Engineer: The target is a DUF6303 family protein from Streptomyces: MNARTLTAQFSSNGGAWRLYVVVPGAPDWPAFRWESTDSVPAVAERRAVLAALGFEPLAGAEWSWTEDSQDPDDDSTPPVLIAALPVREAVPV

The starting minibinder is: MIKIKSKLRIRISKKGYMYISLRVSLKAEKDLEKLKEVRNKVYLKLRKFIKELAKEFNAKSLKAFIVPQGEYEYYVIFILRIKIN

Analyst: Every structure and outcome here is a computed prediction, and none rests on a binding measurement.

Engineer: The first mutant changes binder lysine 14 to arginine. The lysine only grazes the target's Asp75. What happens?

Analyst: Predicted affinity is about the same, so the starting design stays. The arginine finds no lasting partner.

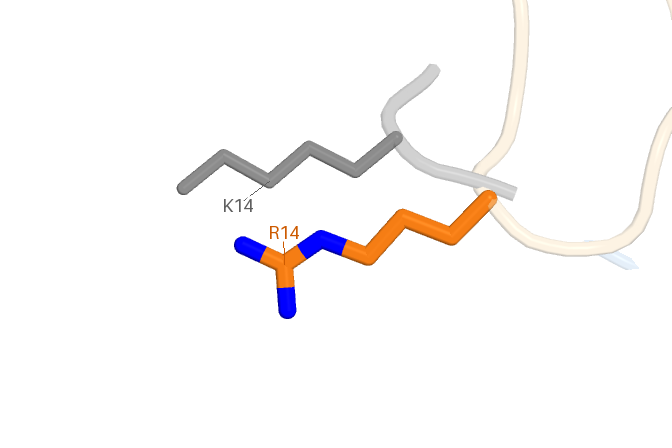
Lysine 14 to arginine, old side chain gray and new orange; target residues, blue in close-ups, are too distant to appear. In every panel, a dashed line is a polar contact in that particular model; a bond that most other predictions lack is treated as absent in the text.

Engineer: What about isoleucine 66 to valine? The isoleucine brushes the target's Val40.

Analyst: It is predicted to be tolerated, without gain, and is not kept. Valine touches Val40 just as lightly.

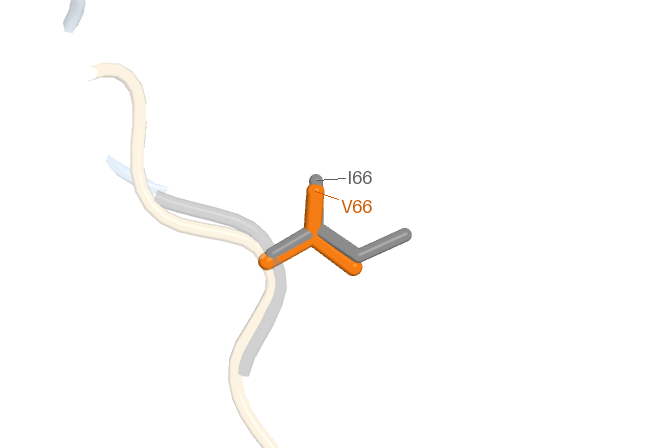
Isoleucine 66 to valine, with no target residue near enough to draw.

Engineer: Next are serine 13 to arginine and phenylalanine 65 to tyrosine. On the target, the serine hydrogen-bonds to Asp75, and the phenylalanine rests against Trp17 and Leu81.

Analyst: The pair is expected to help and becomes the best design so far. Arg13 forms salt bridges with the target's Asp68 and Asp75, while Tyr65 keeps the ring's contacts. Charge pairing is a plausible reason, though neither substitution is tested alone.

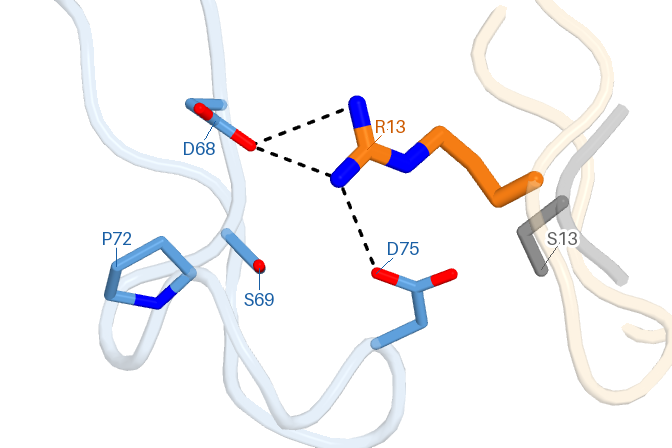
Serine 13 to arginine, beside target Asp68, Ser69, Pro72 and Asp75.

Engineer: Now take arginine 11 to glutamate, tyrosine 17 to tryptophan and tyrosine 65 to methionine. Their respective target partners are Glu67, Asp75 with Ser76, and Trp17 with Leu81.

Analyst: Predicted affinity is lower, and the mutant is dropped. The new tryptophan and methionine retain those partners, but Glu11 loses the salt bridge. An acid near the target's Glu67 may be repelled, although the other substitutions could contribute.

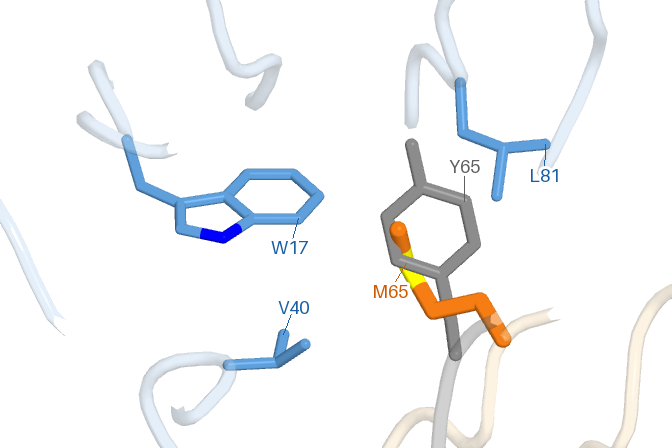
Tyrosine 65 to methionine, with target Trp17, Val40 and Leu81.

Engineer: How about methionine 1 to glycine, arginine 13 to aspartate and arginine 81 to lysine? Met1 has no stable contact, and Arg13 pairs with the two target aspartates. Arg81 lies against the target's Pro79 and hydrogen-bonds to its backbone at Ser76 and Thr77.

Analyst: Together they are predicted to be very damaging and are discarded. No reliable bound arrangement emerges. Repulsion between Asp13 and the target's aspartates is one possible cause.

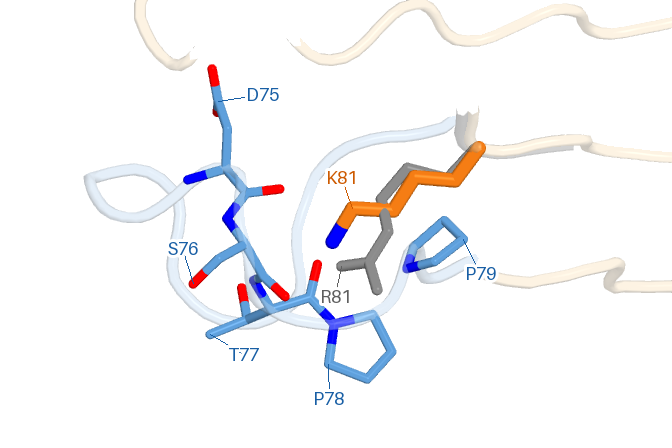
Arginine 81 to lysine, overlaid on the earlier pose beside target Asp75 through Pro79.

Engineer: And arginine 81 to methionine alone, at that same site?

Analyst: Predicted affinity is much higher, making this the best design so far. Met81 gives up the backbone hydrogen bonds and nestles against the target's Pro78 and Pro79. Those rings probably suit a nonpolar chain better than a charge that is costly to withdraw from water.

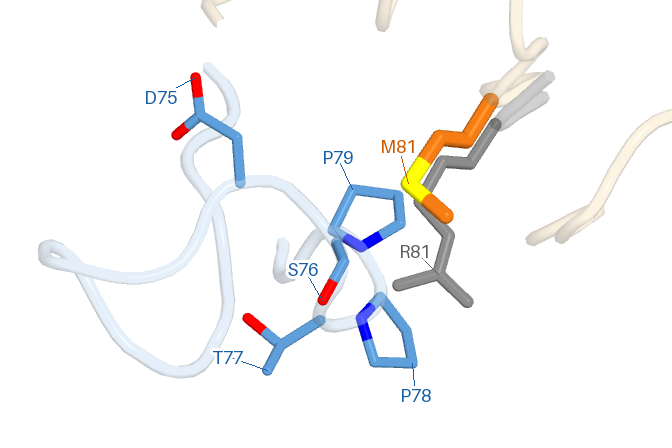
Arginine 81 to methionine, alongside target Asp75 through Pro79.

Engineer: Another mutant combines lysine 14 to arginine, serine 21 to threonine and glycine 70 to alanine. The old residues only skim the target's Asp75, Glu67 and Val43, respectively.

Analyst: This set is predicted to be advantageous and is carried forward. Arg14 forms a salt bridge with the target's Asp75 and a hydrogen bond to its Pro72 backbone. Thr21 hydrogen-bonds to Glu67, while Ala70 remains peripheral. Arg14 made no difference earlier, so either its new surroundings matter or its companions supply the gain.

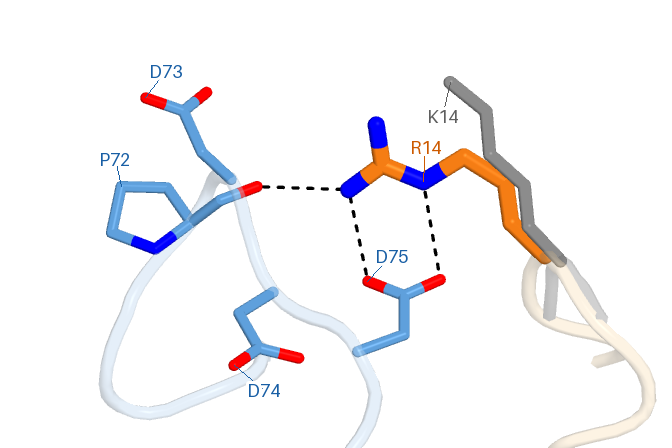
Lysine 14 to arginine, near target Pro72 through Asp75.

Engineer: What of arginine 9 to tyrosine, arginine 13 to leucine and proline 68 to leucine? On the target, Arg9 engages Thr66 and Glu67, and Arg13 the aspartates. Pro68 sits against Val40 and Ala42, its backbone hydrogen-bonded to Arg46.

Analyst: They are expected to hurt badly, and none is kept. The binder cannot be placed with any certainty. Lost charge pairing or an altered backbone at position 68 could be responsible.

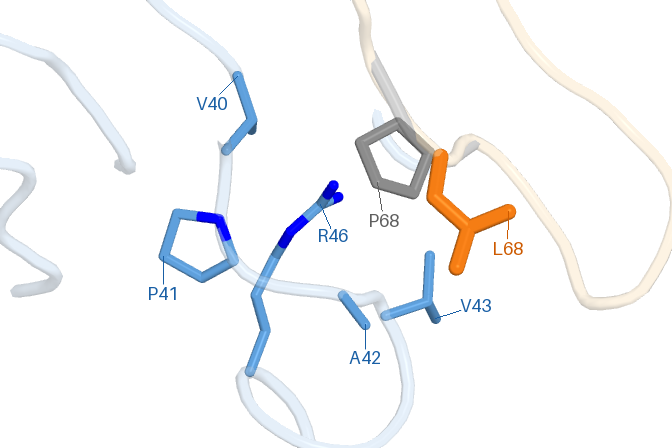
Proline 68 to leucine, superimposed on the earlier pose near target Val40, Ala42 and Arg46.

Engineer: Consider tyrosine 65 to histidine with glutamine 69 to tyrosine. Tyr65 covers the target's Trp17 and Leu81, and Gln69 hydrogen-bonds to its Trp65 and the backbone of its Trp63.

Analyst: Predicted affinity is far lower, so the pair is rejected. There is no dependable complex to inspect, but histidine may cover the nonpolar patch poorly, and tyrosine may be unable to reproduce glutamine's bonds.

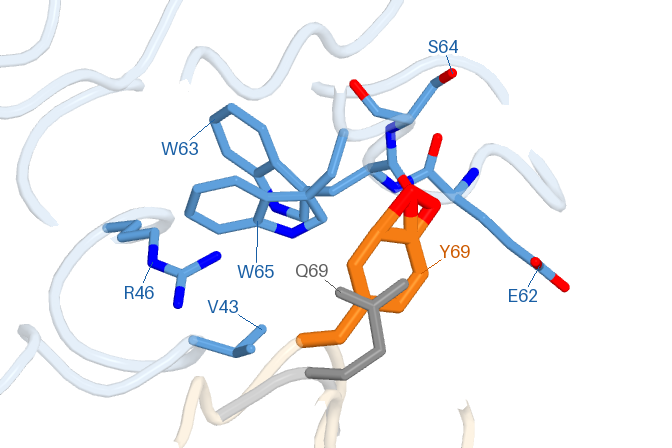
Glutamine 69 to tyrosine, with target residues including Trp63 and Trp65.

Engineer: Then come phenylalanine 57 to leucine and tyrosine 75 to methionine. Phe57, in the binder's helix, has no persistent target contact, while Tyr75 leans on the target's Trp65.

Analyst: The predicted effect is neutral, and the design stays as it is. Met75 also leans on that tryptophan, suggesting that a ring is optional here.

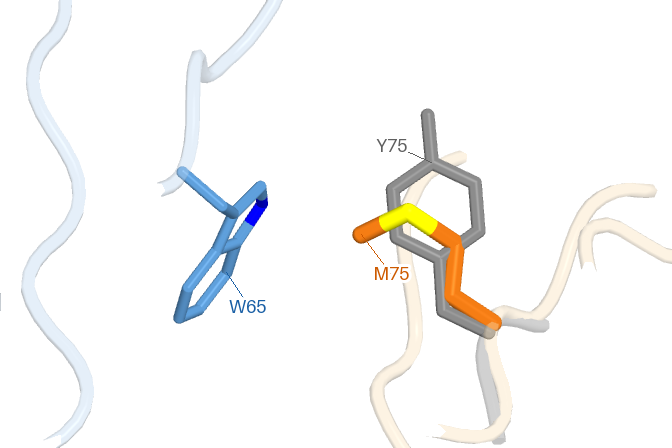
Tyrosine 75 to methionine, beside target Trp65.

Engineer: What about tyrosine 19 to lysine, isoleucine 66 to tyrosine and isoleucine 79 to tyrosine? On the target, Tyr19 contacts Glu67, Asp68 and Pro79 and hydrogen-bonds to the Ser69 backbone. Ile66 grazes Val40, and Ile79 meets Glu67, Pro79 and Leu81.

Analyst: The combination is predicted to be severely damaging and is set aside. Its placement on the target is uncertain. Disturbed packing around the target's Pro79 is plausible, but no single substitution can be blamed.

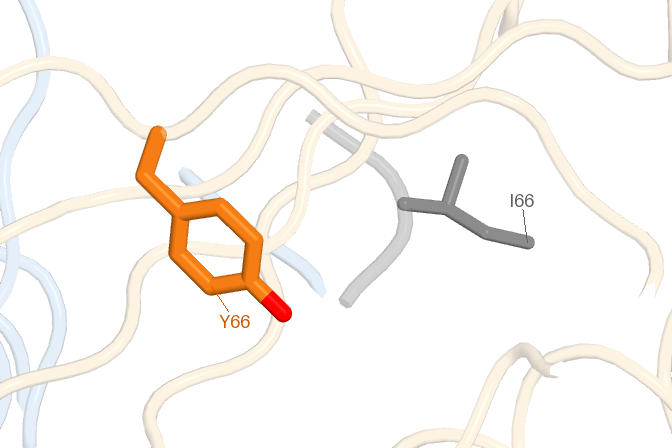
Isoleucine 66 to tyrosine, laid over the earlier pose, with no target residue within drawing range.

Engineer: Next are arginine 11 to histidine, arginine 13 to asparagine and isoleucine 66 to valine. Arg11 bonds to the target's Thr66 and Glu67, Arg13 bridges its aspartates, and Ile66 brushes its Val40.

Analyst: These are expected to hurt greatly and are not adopted. His11 scarcely reaches Glu67, and Asn13 touches Asp75 without either salt bridge. Neighboring Arg14 also loses hydrogen bonds. Removing positive charge from this acidic stretch likely matters more than the valine, which was neutral alone.

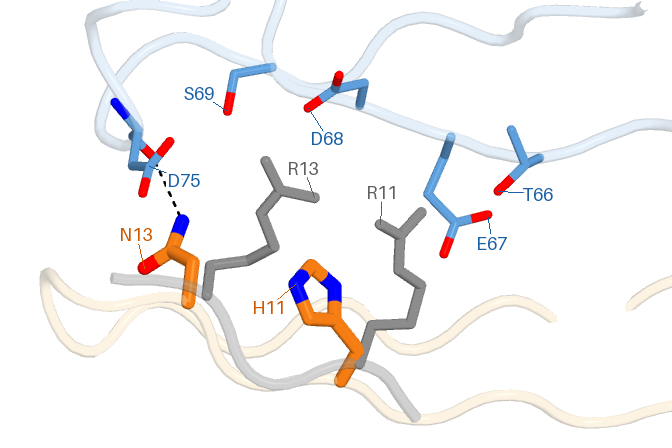
Arginine 13 to asparagine and arginine 11 to histidine, with target Thr66 through Ser69 and Asp75.

Engineer: How does lysine 63 to leucine fare? The lysine lightly touches the target's Pro78 and Pro79.

Analyst: Predicted affinity hardly moves, so lysine stays. Leucine settles against Pro79, but that contact apparently adds little.

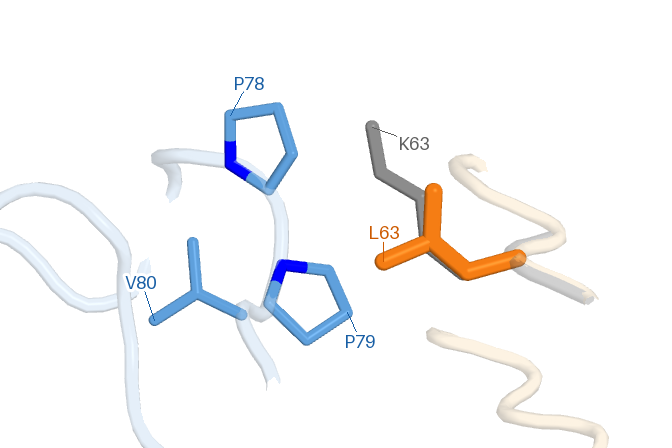
Lysine 63 to leucine, near target Pro78, Pro79 and Val80.

Engineer: And arginine 9 to tyrosine with isoleucine 79 to glutamine? Arg9 bonds to the target's Thr66 and Glu67, and Ile79 rests on its Glu67, Pro79 and Leu81.

Analyst: Much lower predicted affinity rules this mutant out. Tyr9 has no lasting contact, while Gln79 hydrogen-bonds to Glu67 and still meets Pro79 and Leu81. The cost may come from the lost salt bridge, from a polar amide on nonpolar surface, or from both.

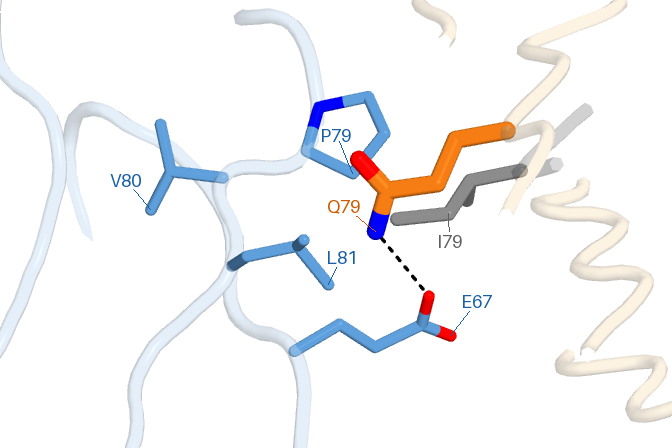
Isoleucine 79 to glutamine, with target Glu67, Pro79, Val80 and Leu81.

Engineer: What does tyrosine 19 to isoleucine do? The tyrosine spans the target's Glu67, Asp68, Ser69 and Pro79.

Analyst: It is expected to hurt, so tyrosine remains. Ile19 keeps only Pro79, and the binder's Arg13 loses its salt bridge to Asp75. The shorter side chain probably cannot fill the space or support its neighbors as the ring does.

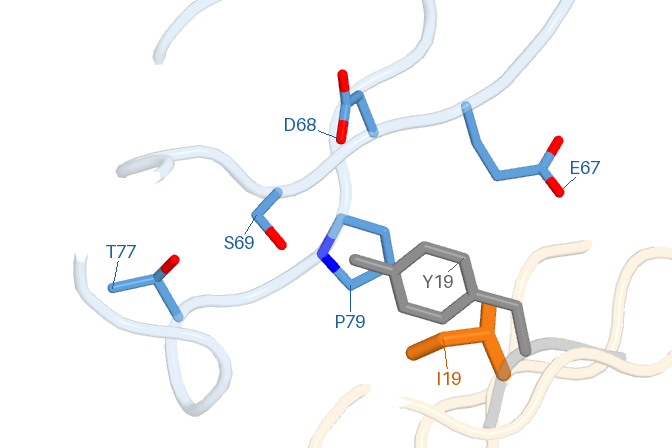
Tyrosine 19 to isoleucine, among target Glu67, Asp68, Ser69, Thr77 and Pro79.

Engineer: Take arginine 13 to serine with methionine 81 to arginine. Arg13 pairs with the target's Asp68 and Asp75, and Met81 lies along its Thr77, Pro78 and Pro79.

Analyst: Restoring these starting residues is predicted to be highly damaging, and neither is kept. Ser13 hydrogen-bonds to Asp75 and Arg81 to the target backbone, apparently a poor exchange for salt bridges and proline packing.

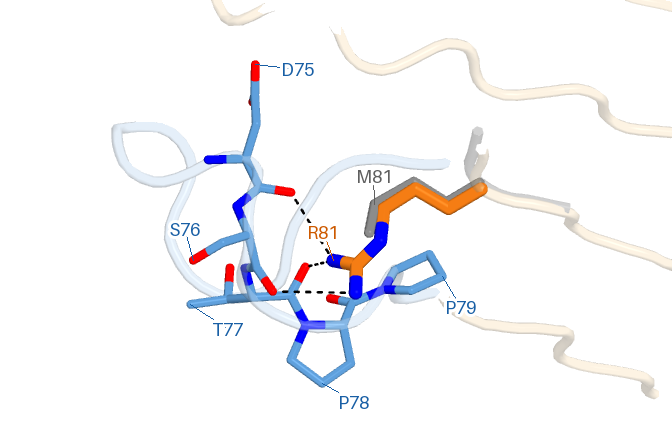
Methionine 81 to arginine, beside target Asp75 through Pro79.

Engineer: What about arginine 11 to leucine? The arginine hydrogen-bonds to the target's Thr66 and Glu67 and forms a salt bridge with the latter.

Analyst: It is predicted to be tolerated, with no gain, so arginine stays. Leu11 lies against Glu67, and that packing may offset the lost bonds. This salt bridge seems dispensable, so its loss alone probably does not explain the earlier setbacks involving position 11.

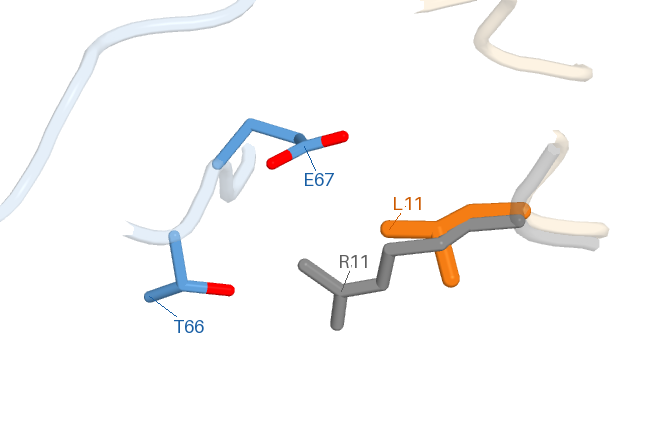
Arginine 11 to leucine, with target Thr66 and Glu67.

Engineer: Which design is best overall?

Analyst: It carries serine 13 to arginine, lysine 14 to arginine, serine 21 to threonine, phenylalanine 65 to tyrosine, glycine 70 to alanine and arginine 81 to methionine. Its predicted affinity is far higher than the starting design's, and its interface is modelled with confidence.

Its sequence is: MIKIKSKLRIRIRRKGYMYITLRVSLKAEKDLEKLKEVRNKVYLKLRKFIKELAKEFNAKSLKAYIVPQAEYEYYVIFILMIKIN

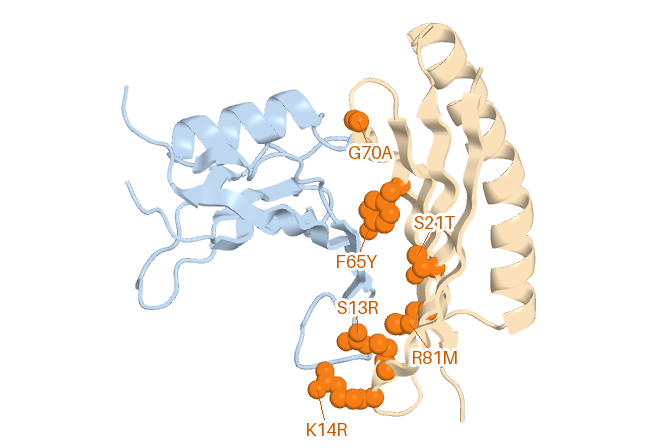
The final complex, target pale blue and binder pale orange, with side chains that differ from the start as orange spheres.

Engineer: What does this target want from a binder?

Analyst: The predictions favor strands that offer positive charge to the target's acids and nonpolar side chains to its prolines and Leu81. The clearest single-substitution evidence supports binder Met81 against the prolines and a large ring, Tyr19, nearby. Combined substitutions support Arg13 facing the target's Asp68 and Asp75 and, less firmly, binder Arg9, Arg14 and Thr21 along the same acidic surface.

They also favor keeping the binder's nonpolar Ile79 and Pro68, aromatic Tyr65 and hydrogen-bonding Gln69, though none is changed alone. Binder positions 11, 57, 63, 66 and 75 accept certain nonpolar replacements without benefit. The things to avoid are acids facing the target's acids, arginine at 81, isoleucine at 19 and, more tentatively, polar replacements at 65 and 79.